Researcher: The target is guanylate kinase, with this sequence: MSRDTHSPLVPTPKPLLIVLSGLSGVGKDTVLAGLRKSGLPAKISVSATTRDRRAGEKEGVDYYFVSAAKFQEMIDSDRLLEWATVYGNRYGIPEEPVRKALKSGQDVIVKIDVQGAATIKKKMPGAILIFLVTISLEELEQRLKKRRTEKAKELELRLKTAIKELDSIPMFDYIVVNREGKIDRTIADIMAIITAEKCRAVPRDLNV

The starting minibinder is: SEADRQYDRILALLRRYGETGDREDARAAQRAQRDFVDRFADDESEAAARMLALVVEIQLALYGRPLSPELRRRLQ

In silico complex, binder last:
């Protein structure tokens, strides 16, 4: 045995709030599935929605299904990290379940678009923001050969949207490239970020 | 076309970035991309599609990241 007091006096690492965002269509759900399969012991946040529960969906797993009145109450009492209206239904990330998981020492992952990431960062400045990007030159060339004229306005919109989303990168702590067929590398990069963040001399402060 | 010439200019800047790592070439490519989008994207769907393939590459180059293997092969 070593002679001295090398018993670990290292503080238990504080839990992390990880915001996974990036370009529209970058494959965030695929990355999350890969992270779960890797055994990452983080909680994936569950959104609240005013949409009716569909067959096979489970309360507290797929969504917290709430009434419009309850959702409005959550807005008015500032109980949502972020919310939006999509096709006449509201979706939002309840703050309390996220805070509860963090207080219990559990890391939390929130999947969201760049606008929602900005909102969450404002409320919780210690959040770790990861921007996912993808590169697929082969896919784009195949689209060019097939049916480009019907998609001219759609392609312009996609291009301008991508540029606007990429302009948000300075707000983010990390850029991770998600390459087709290389999901294992993307997962490894995200896990390396989590490991490094747990090694900070001054831990991130989530104010929980 | 003028769009084709601007696209080729952007590729030349990216090739130079790939050879030198000089981020001024990445910044020049970004400026040329912005000009390309403003002038050509809504008039030439093929041009917009070509630029969409480069938008992430150019952005990553601004942060000093290497060009993808796919793009490097195409620039040779």
């Amino acid at each position: 045995m070593s002679r001295d007091t090398h018993s670990p006096l290292v503080p238990t690492p504080k839990p992390l709030l990880i915001v996974l965002s990036g370009l529209s269509g970058v494959g965030k759900d695929t990355v999350l599935a890969g992270l779960r399969k890797s055994g990452l012991p983080a909680k994936i946040s569950v959104s609240a929605t005013t949409r009716d529960r569909r067959a096979g969906e489970k309360e507290g797993v797929d969504y917290y299904f709430v009434s419009a009145a309850k959702f409005q109450e959550m807005i008015d009492s500032d109980r949502l990290l972020e919310w939006a209206t999509v096709y006449g239904n509201r979706y939002g990330i309840p703050e309390e379940p996220v805070r509860k998981a963090l207080k219990s020492g559990q890391d939390v992952i929130v999947k969201i678009d760049v606008q929602g990431a900005a909102t969450i960062k404002k409320k919780m400045p210690g959040a770790i923001l990861i921007f996912l990007v993808t590169i697929s030159l082969e896919e784009l060339e195949q689209r060019l050969k097939k049916r480009r004229t019907e998609k001219a306005k759609e392609l312009e919109l996609r291009l301008k949207t991508a540029i606007k989303e990429l302009d948000s990168i300075p707000m983010f702590d990390y850029i991770v490239v998600n390459r087709e067929g290389k999901i294992d590398r993307t997962i490894a990069d995200i896990m390396a970020i989590i490991t490094a963040e747990k090694c900070r001399a001054v831990p991130r402060d989530l104010n929980v | 076309s003028e769009a084709d010439r601007q696209y080729d200019r952007i590729l030349a800047l990216l090739r130079r970035y790939g050879e030198t790592g000089d981020r001024e070439d990445a910044r020049a490519a970004q400026r040329a991309q912005r000009d390309f989008v403003d002038r050509f994207a809504d008039d030439e769907s093929e041009a917009a599609a070509r630029m969409l393939a480069l938008v992430v590459e150019i952005q990553l180059a601004l942060y000093g990241r290497p060009l993808s293997p796919e793009l490097r092969r195409r620039l040779q």

Modeller: All the structures and binding effects we discuss are computed predictions, not measurements.

Researcher: The binder's Arg34, in helix 2, touches the target's Ile163 and forms a salt bridge with its Asp167. Val56, in helix 3, rests on the target's Val133 and Ile135. Is binding lost with R34Q+V56F?

Modeller: Yes, predicted binding falls sharply, and no reliable bound arrangement emerges. Glutamine cannot form the salt bridge, and phenylalanine may be too bulky for valine's place, but either could be responsible.

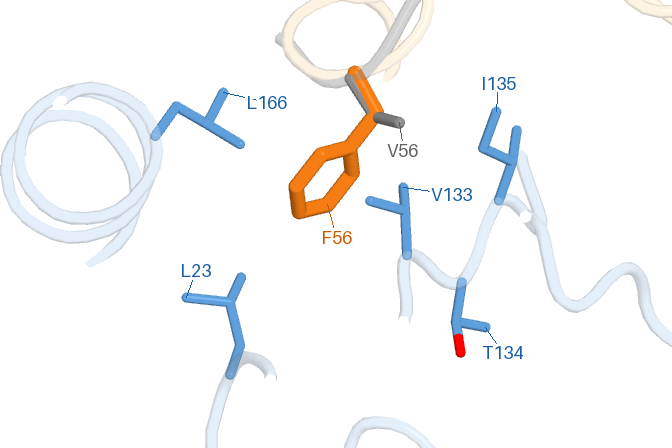
V56F beside the target's Val133, Ile135 and Leu166, with the old side chain gray, the new one orange and target residues blue. These views use one predicted model apiece and draw its polar contacts as dashes; the text counts only contacts that most of the models share.

Researcher: The binder's loop residue Asp42 lies close to the target's Glu156. Suppose D42S were introduced. What would happen?

Modeller: Binding is predicted to improve. Ser42 only grazes the target's Ala152 and Glu156, so the benefit probably comes from removing repulsion between negative charges. This mutant becomes the incumbent, the design to beat.

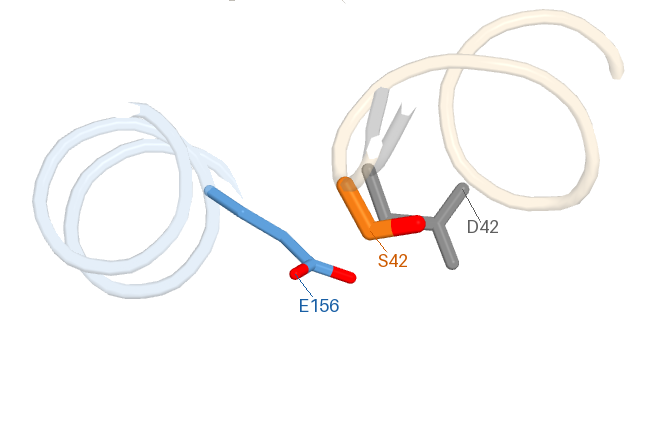
D42S beside the target's Glu156.

Researcher: Where does V56N, changing the valine against the target's Val133 and Ile135, land relative to the incumbent?

Modeller: Below it in the predictions. Asn56 still touches Val133 and hydrogen-bonds to the backbone of the target's Thr134, but both it and the binder's Ser68 lose Ile135. A polar amide seems a poor trade for valine on this hydrophobic patch.

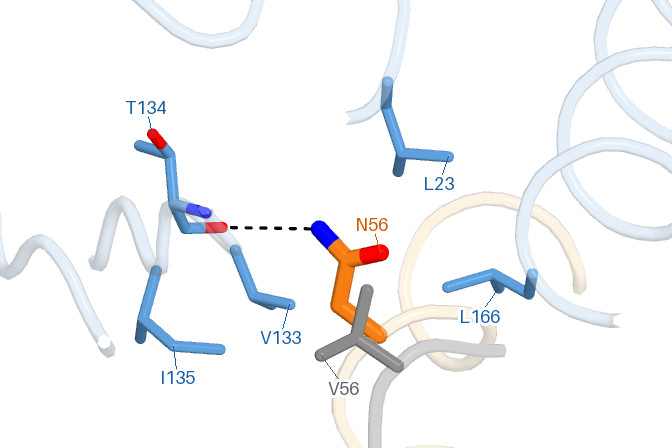
V56N with the target's Val133, Thr134 and Ile135.

Researcher: In the binder's loops, Glu44 has no steady target contact, and Arg65 hydrogen-bonds to the backbone of the target's Ile175. Does E44D+R65I cost binding?

Modeller: No, predicted binding rises, and this is the new incumbent. Ile65 nestles against Ile175, while Asp44 brushes the target's Ala152. The binder's Ser42 gains a hydrogen bond to the target's Glu156, and its Leu52 and Ala53 reach the target's Arg143. Hydrophobic contact with Ile175 plausibly helps, though neither substitution is tested alone.

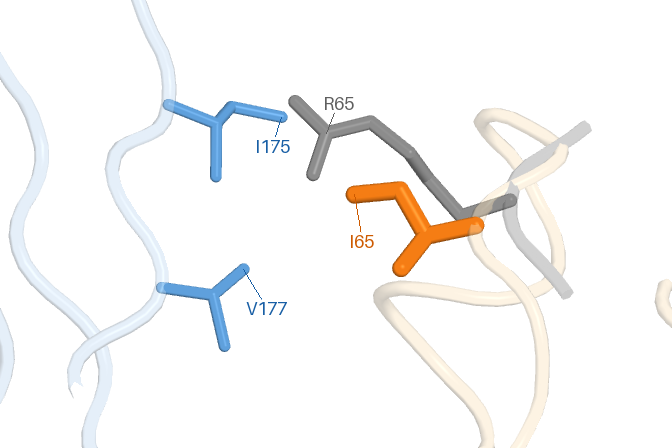
R65I near the target's Ile175 and Val177.

Researcher: Along binder helix 3, Glu46 skims the target's Arg148, Arg50 has no steady partner, and Leu60 leans on the target's Val133. What would E46Q+R50L+L60V do?

Modeller: It would probably weaken binding greatly. The binder shifts, none of the new residues holds a target contact, and the binder's Gln59 loses its hydrogen bond to the target's Leu166 backbone. Valine may be too short to reach Val133, but the other substitutions could contribute.

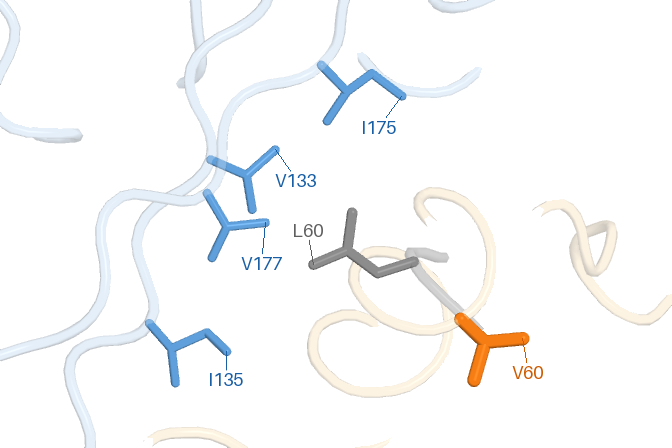
L60V with the target's Val133, Ile135, Ile175 and Val177.

Researcher: Also in helix 3, Ala49 lightly touches the target's Arg143 and Leu155, and Met51 lies against its Leu159. Where does A49W+M51I land?

Modeller: Far below the incumbent in predicted binding. Trp49 spreads across the target's Leu140, Arg143, Leu144, Arg147 and Leu155, and Ile51 keeps Leu159. However, the binder's Leu52 loses the target's Arg143 and Arg158. The large ring may disturb its neighbour's fit, although the branched isoleucine could also be at fault.

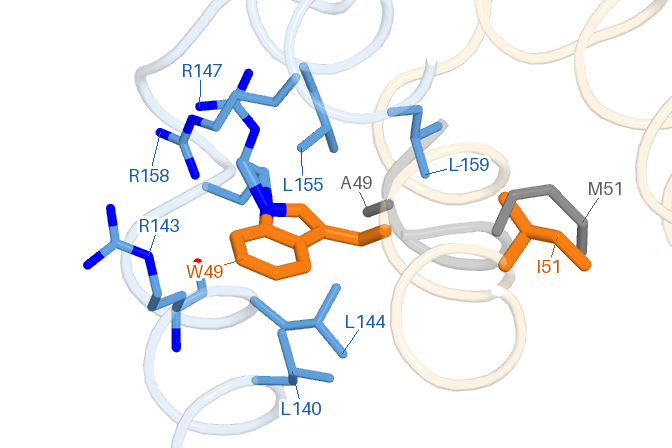
A49W+M51I among the target's Leu140, Arg143, Leu155 and Leu159.

Researcher: Ala53, in the same helix, sits against the target's Arg143. Is binding lost with A53G?

Modeller: Yes, it is predicted to decline. Gly53 makes only faint contact with the target's Leu137 and Leu140, and the binder's Arg74 leaves the target's Leu144. Glycine removes the methyl group and tends to loosen helices, either of which could explain the drop.

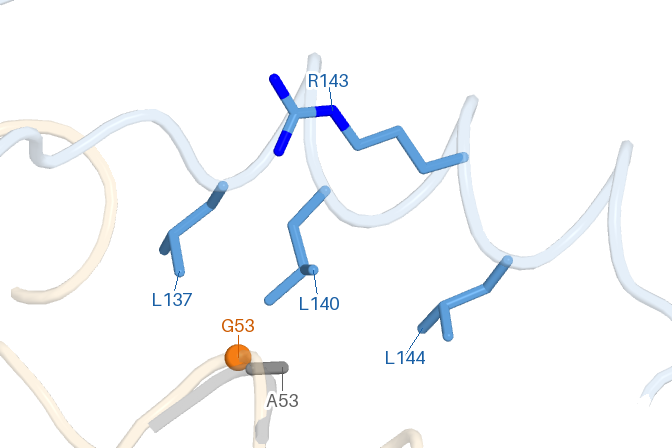
A53G near the target's Leu137, Leu140 and Arg143.

Researcher: The binder's Glu46 skims the target's Arg148, Leu52 contacts its Arg143, Arg158 and Leu159, and Ile65 meets its Ile175. Suppose we introduce E46S+L52V+I65G?

Modeller: Expect much weaker binding, with no dependable complex predicted. Shortening Leu52 and removing the side chain at 65 probably strips hydrophobic contact from separate parts of the interface, but the blame cannot be apportioned.

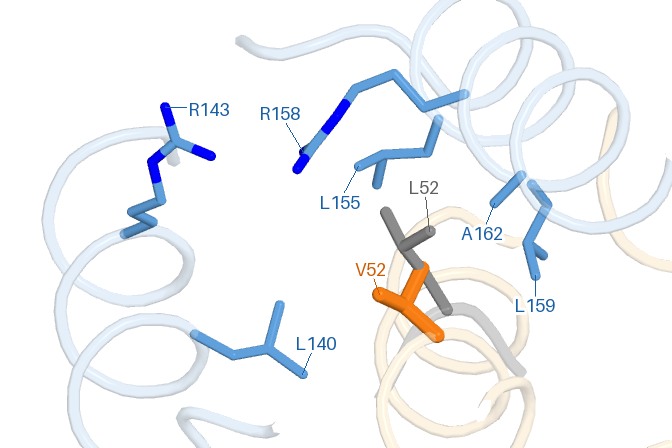
L52V with the target's Arg143, Arg158 and Leu159.

Researcher: How does E46Q+E57R compare with the incumbent? Besides Glu46 near the target's Arg148, it changes Glu57, which lies against the target's Ile135.

Modeller: It is predicted to be far worse, again without a trustworthy bound structure. Both substitutions make helix 3 more positive, which may suit the target's nearby arginines poorly. That remains a guess.

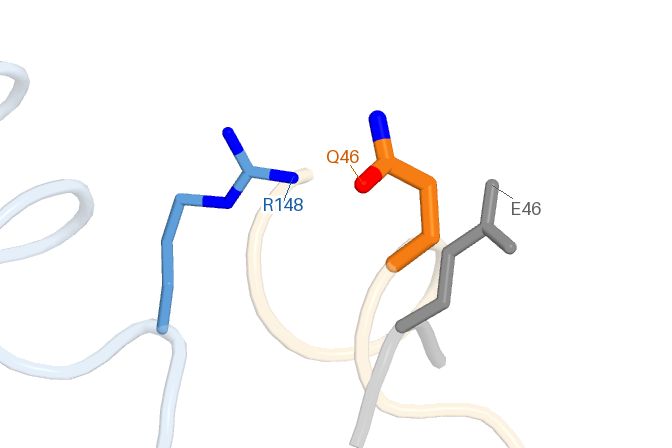
E46Q beside the target's Arg148.

Researcher: The binder's Ser42 hydrogen-bonds to the target's Glu156, Arg50 has no lasting contact, and Tyr63, in helix 3, covers the target's Ile169 and Ile175. Does binding suffer with S42E+R50M+Y63S?

Modeller: Yes, the predicted loss is large. Glu42 puts negative charge back beside Glu156, Ser63 scarcely reaches the isoleucines, and Met50 finds no partner. Repulsion and lost ring contact are both plausible causes, and the former agrees with the gain from D42S.

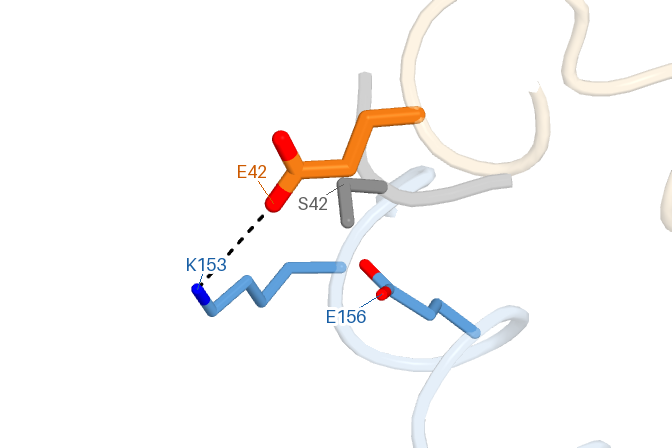
S42E near the target's Lys153 and Glu156.

Researcher: Ala48, in binder helix 3, touches the target's Leu155. What would happen with A48V?

Modeller: Binding would probably weaken. Val48 reaches the target's Leu159 as well as Leu155, but the binder's Ser42 loses its hydrogen bond, and its Arg74 approaches the target's similarly charged Lys145. A branched side chain may nudge the binder out of place here.

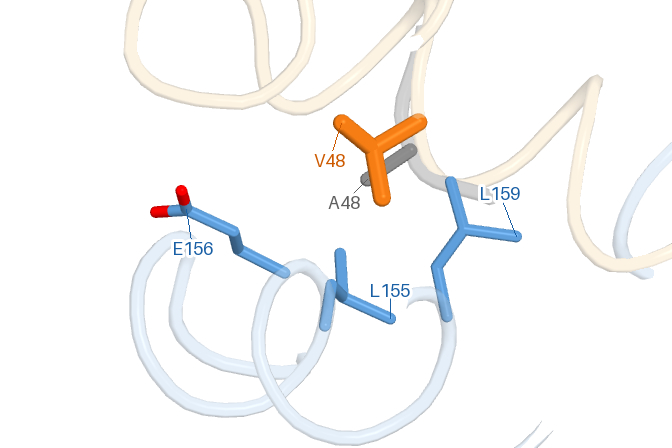
A48V with the target's Leu155, Glu156 and Leu159.

Researcher: Where does Y63F land, changing only the tyrosine over the target's Ile169 and Ile175?

Modeller: Far below the incumbent in the predictions. Phe63 keeps both isoleucines and adds the target's Pro170, while the binder's Ala53 and Arg74 lose the target's Arg143 and Leu144, respectively. The hydroxyl appears to matter, but it has no predicted hydrogen bond to the target, and the contacts don't explain so large a drop.

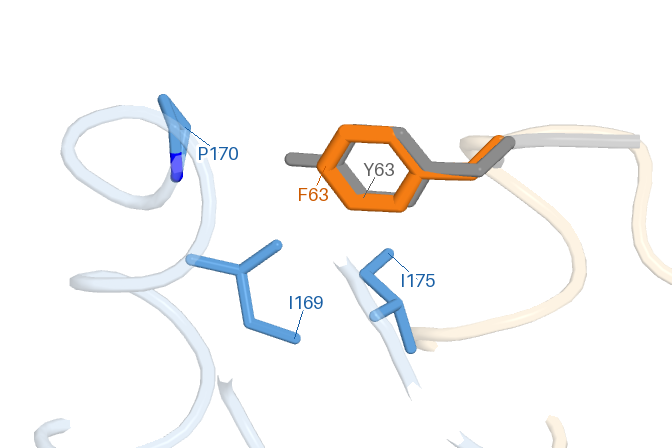
Y63F with the target's Ile169, Pro170 and Ile175.

Researcher: The binder's Asp44 just brushes the target's Ala152. Is binding lost with D44W?

Modeller: Yes, the prediction is much weaker. Trp44 lies on the target's Ala152 and Leu155, but the binder's Ser45 loses Ala152, Val37 loses the target's Leu159, and Ser42 gives up its hydrogen bond. The bulky ring may gain its contacts by displacing other binder residues.

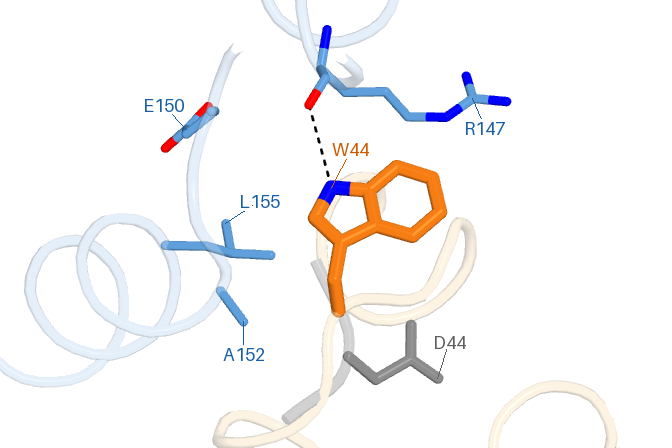
D44W near the target's Ala152 and Leu155.

Researcher: Suppose L52P replaced the leucine that meets the target's Arg143, Arg158 and Leu159. What then?

Modeller: Binding would likely fall steeply. Pro52 touches the target's Leu155 and Leu159 but neither arginine, and the binder's Ser45 and Ala48 lose their hold on the target's Ala152 and Leu155. Proline probably distorts helix 3, and like the valine tried earlier, it lacks leucine's reach.

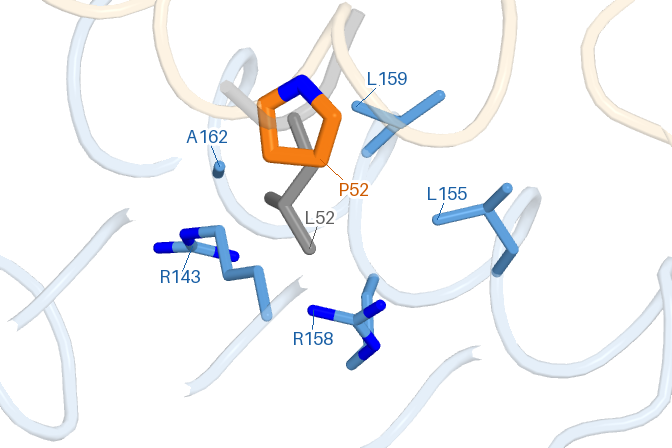
L52P among the target's Arg143, Leu155, Arg158 and Leu159.

Researcher: Back to Ala53, against the target's Arg143. Where does A53V land?

Modeller: About on par in predicted binding, so the incumbent stays. Val53 contacts the target's Leu140 and Glu141 instead, and the binder's Leu52 trades the target's Arg143 for Leu144. Ser42 and Gln59 in the binder lose their hydrogen bonds. Gains and losses may cancel, with this position accepting a small hydrophobic side chain better than none.

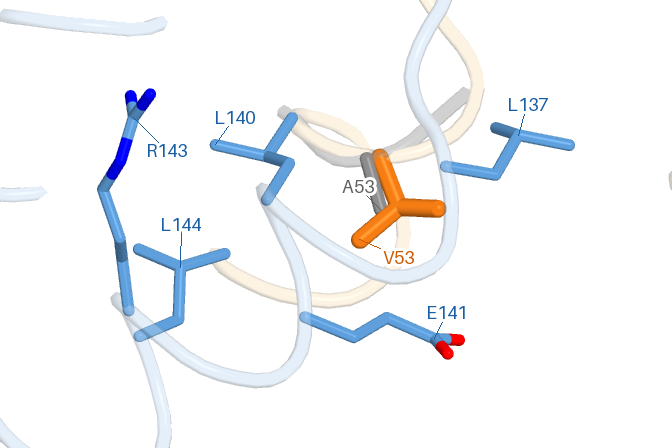
A53V with the target's Leu140, Glu141 and Arg143.

Researcher: Gln33, in binder helix 2, has no steady target contact. In the following loop, Ala41 grazes the target's Glu156 and Leu159, and Asp43 its Ala152. Is binding lost with Q33M+A41V+D43H?

Modeller: No, it is predicted to strengthen, making this the incumbent. Val41 settles against Glu156 and Leu159, His43 lightly touches Ala152 and Glu156, and Met33 makes no stable contact. Fuller packing and less negative charge near Glu156 may both help, though no substitution can be credited alone. The binder's Ser42 and Gln59 lose their hydrogen bonds to Glu156 and the target's Leu166 backbone, so those bonds seem dispensable.

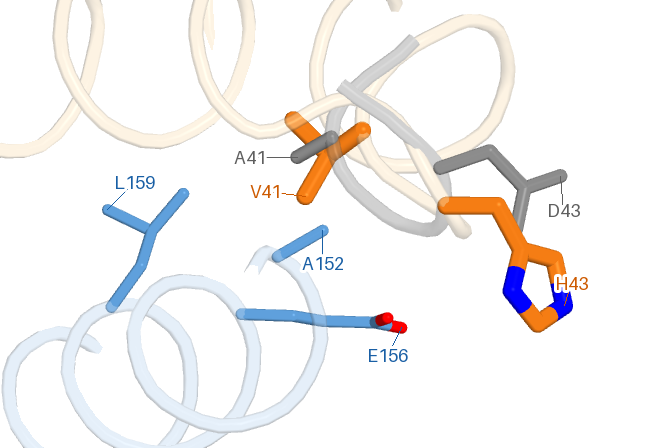
A41V+D43H near the target's Ala152, Glu156 and Leu159.

Researcher: Which design is best overall?

Modeller: That last mutant, which carries Q33M+A41V+D42S+D43H+E44D+R65I. It is predicted to bind far better than the starting design, with a confidently modelled interface. Its sequence is: SEADRQYDRILALLRRYGETGDREDARAAQRAMRDFVDRFVSHDSEAAARMLALVVEIQLALYGIPLSPELRRRLQ

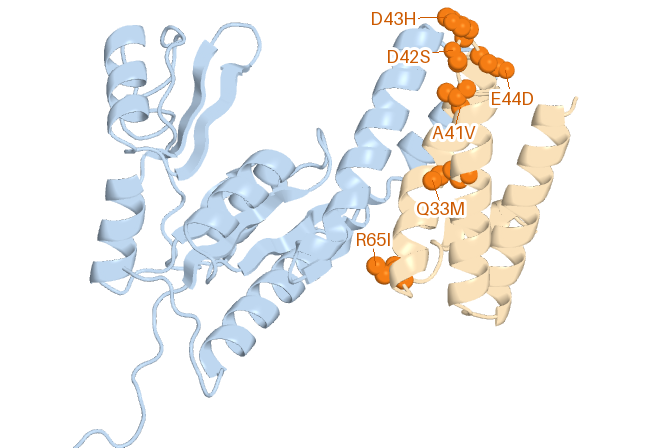
The whole final complex, with the target pale blue, the binder pale orange and side chains that differ from the start as orange spheres.

Researcher: What does this target want from a binder?

Modeller: The predictions favor a closely fitted, largely hydrophobic face built around helix 3. The binder's Leu52 reaches the target's Arg143, Leu155, Arg158 and Leu159, while Val37, Val41, Met51 and Val55 also gather around Leu159. Further along, the binder's Val56 and Leu60 cover the target's Val133, Tyr63 covers Ile169 and Ile175, and Ile65 meets Ile175 and Val177. Polar support comes from the binder's Arg34 and Gln59, both paired with the target's Asp167.

Single substitutions give the clearest guidance. They favor neutral serine over aspartate at binder position 42, alanine at 48, leucine at 52, alanine or valine at 53, valine at 56 and tyrosine at 63. Support for valine at 41 and isoleucine at 65 comes only from combined changes.

The predictions argue against negative charge facing the target's Glu156, proline at binder position 52, glycine at 53 and a polar amide at 56. They also disfavor tryptophan at 44 and, less certainly, large rings at 49 and 56. Extra contacts from a bigger side chain seem to be of little use when its neighbours lose theirs.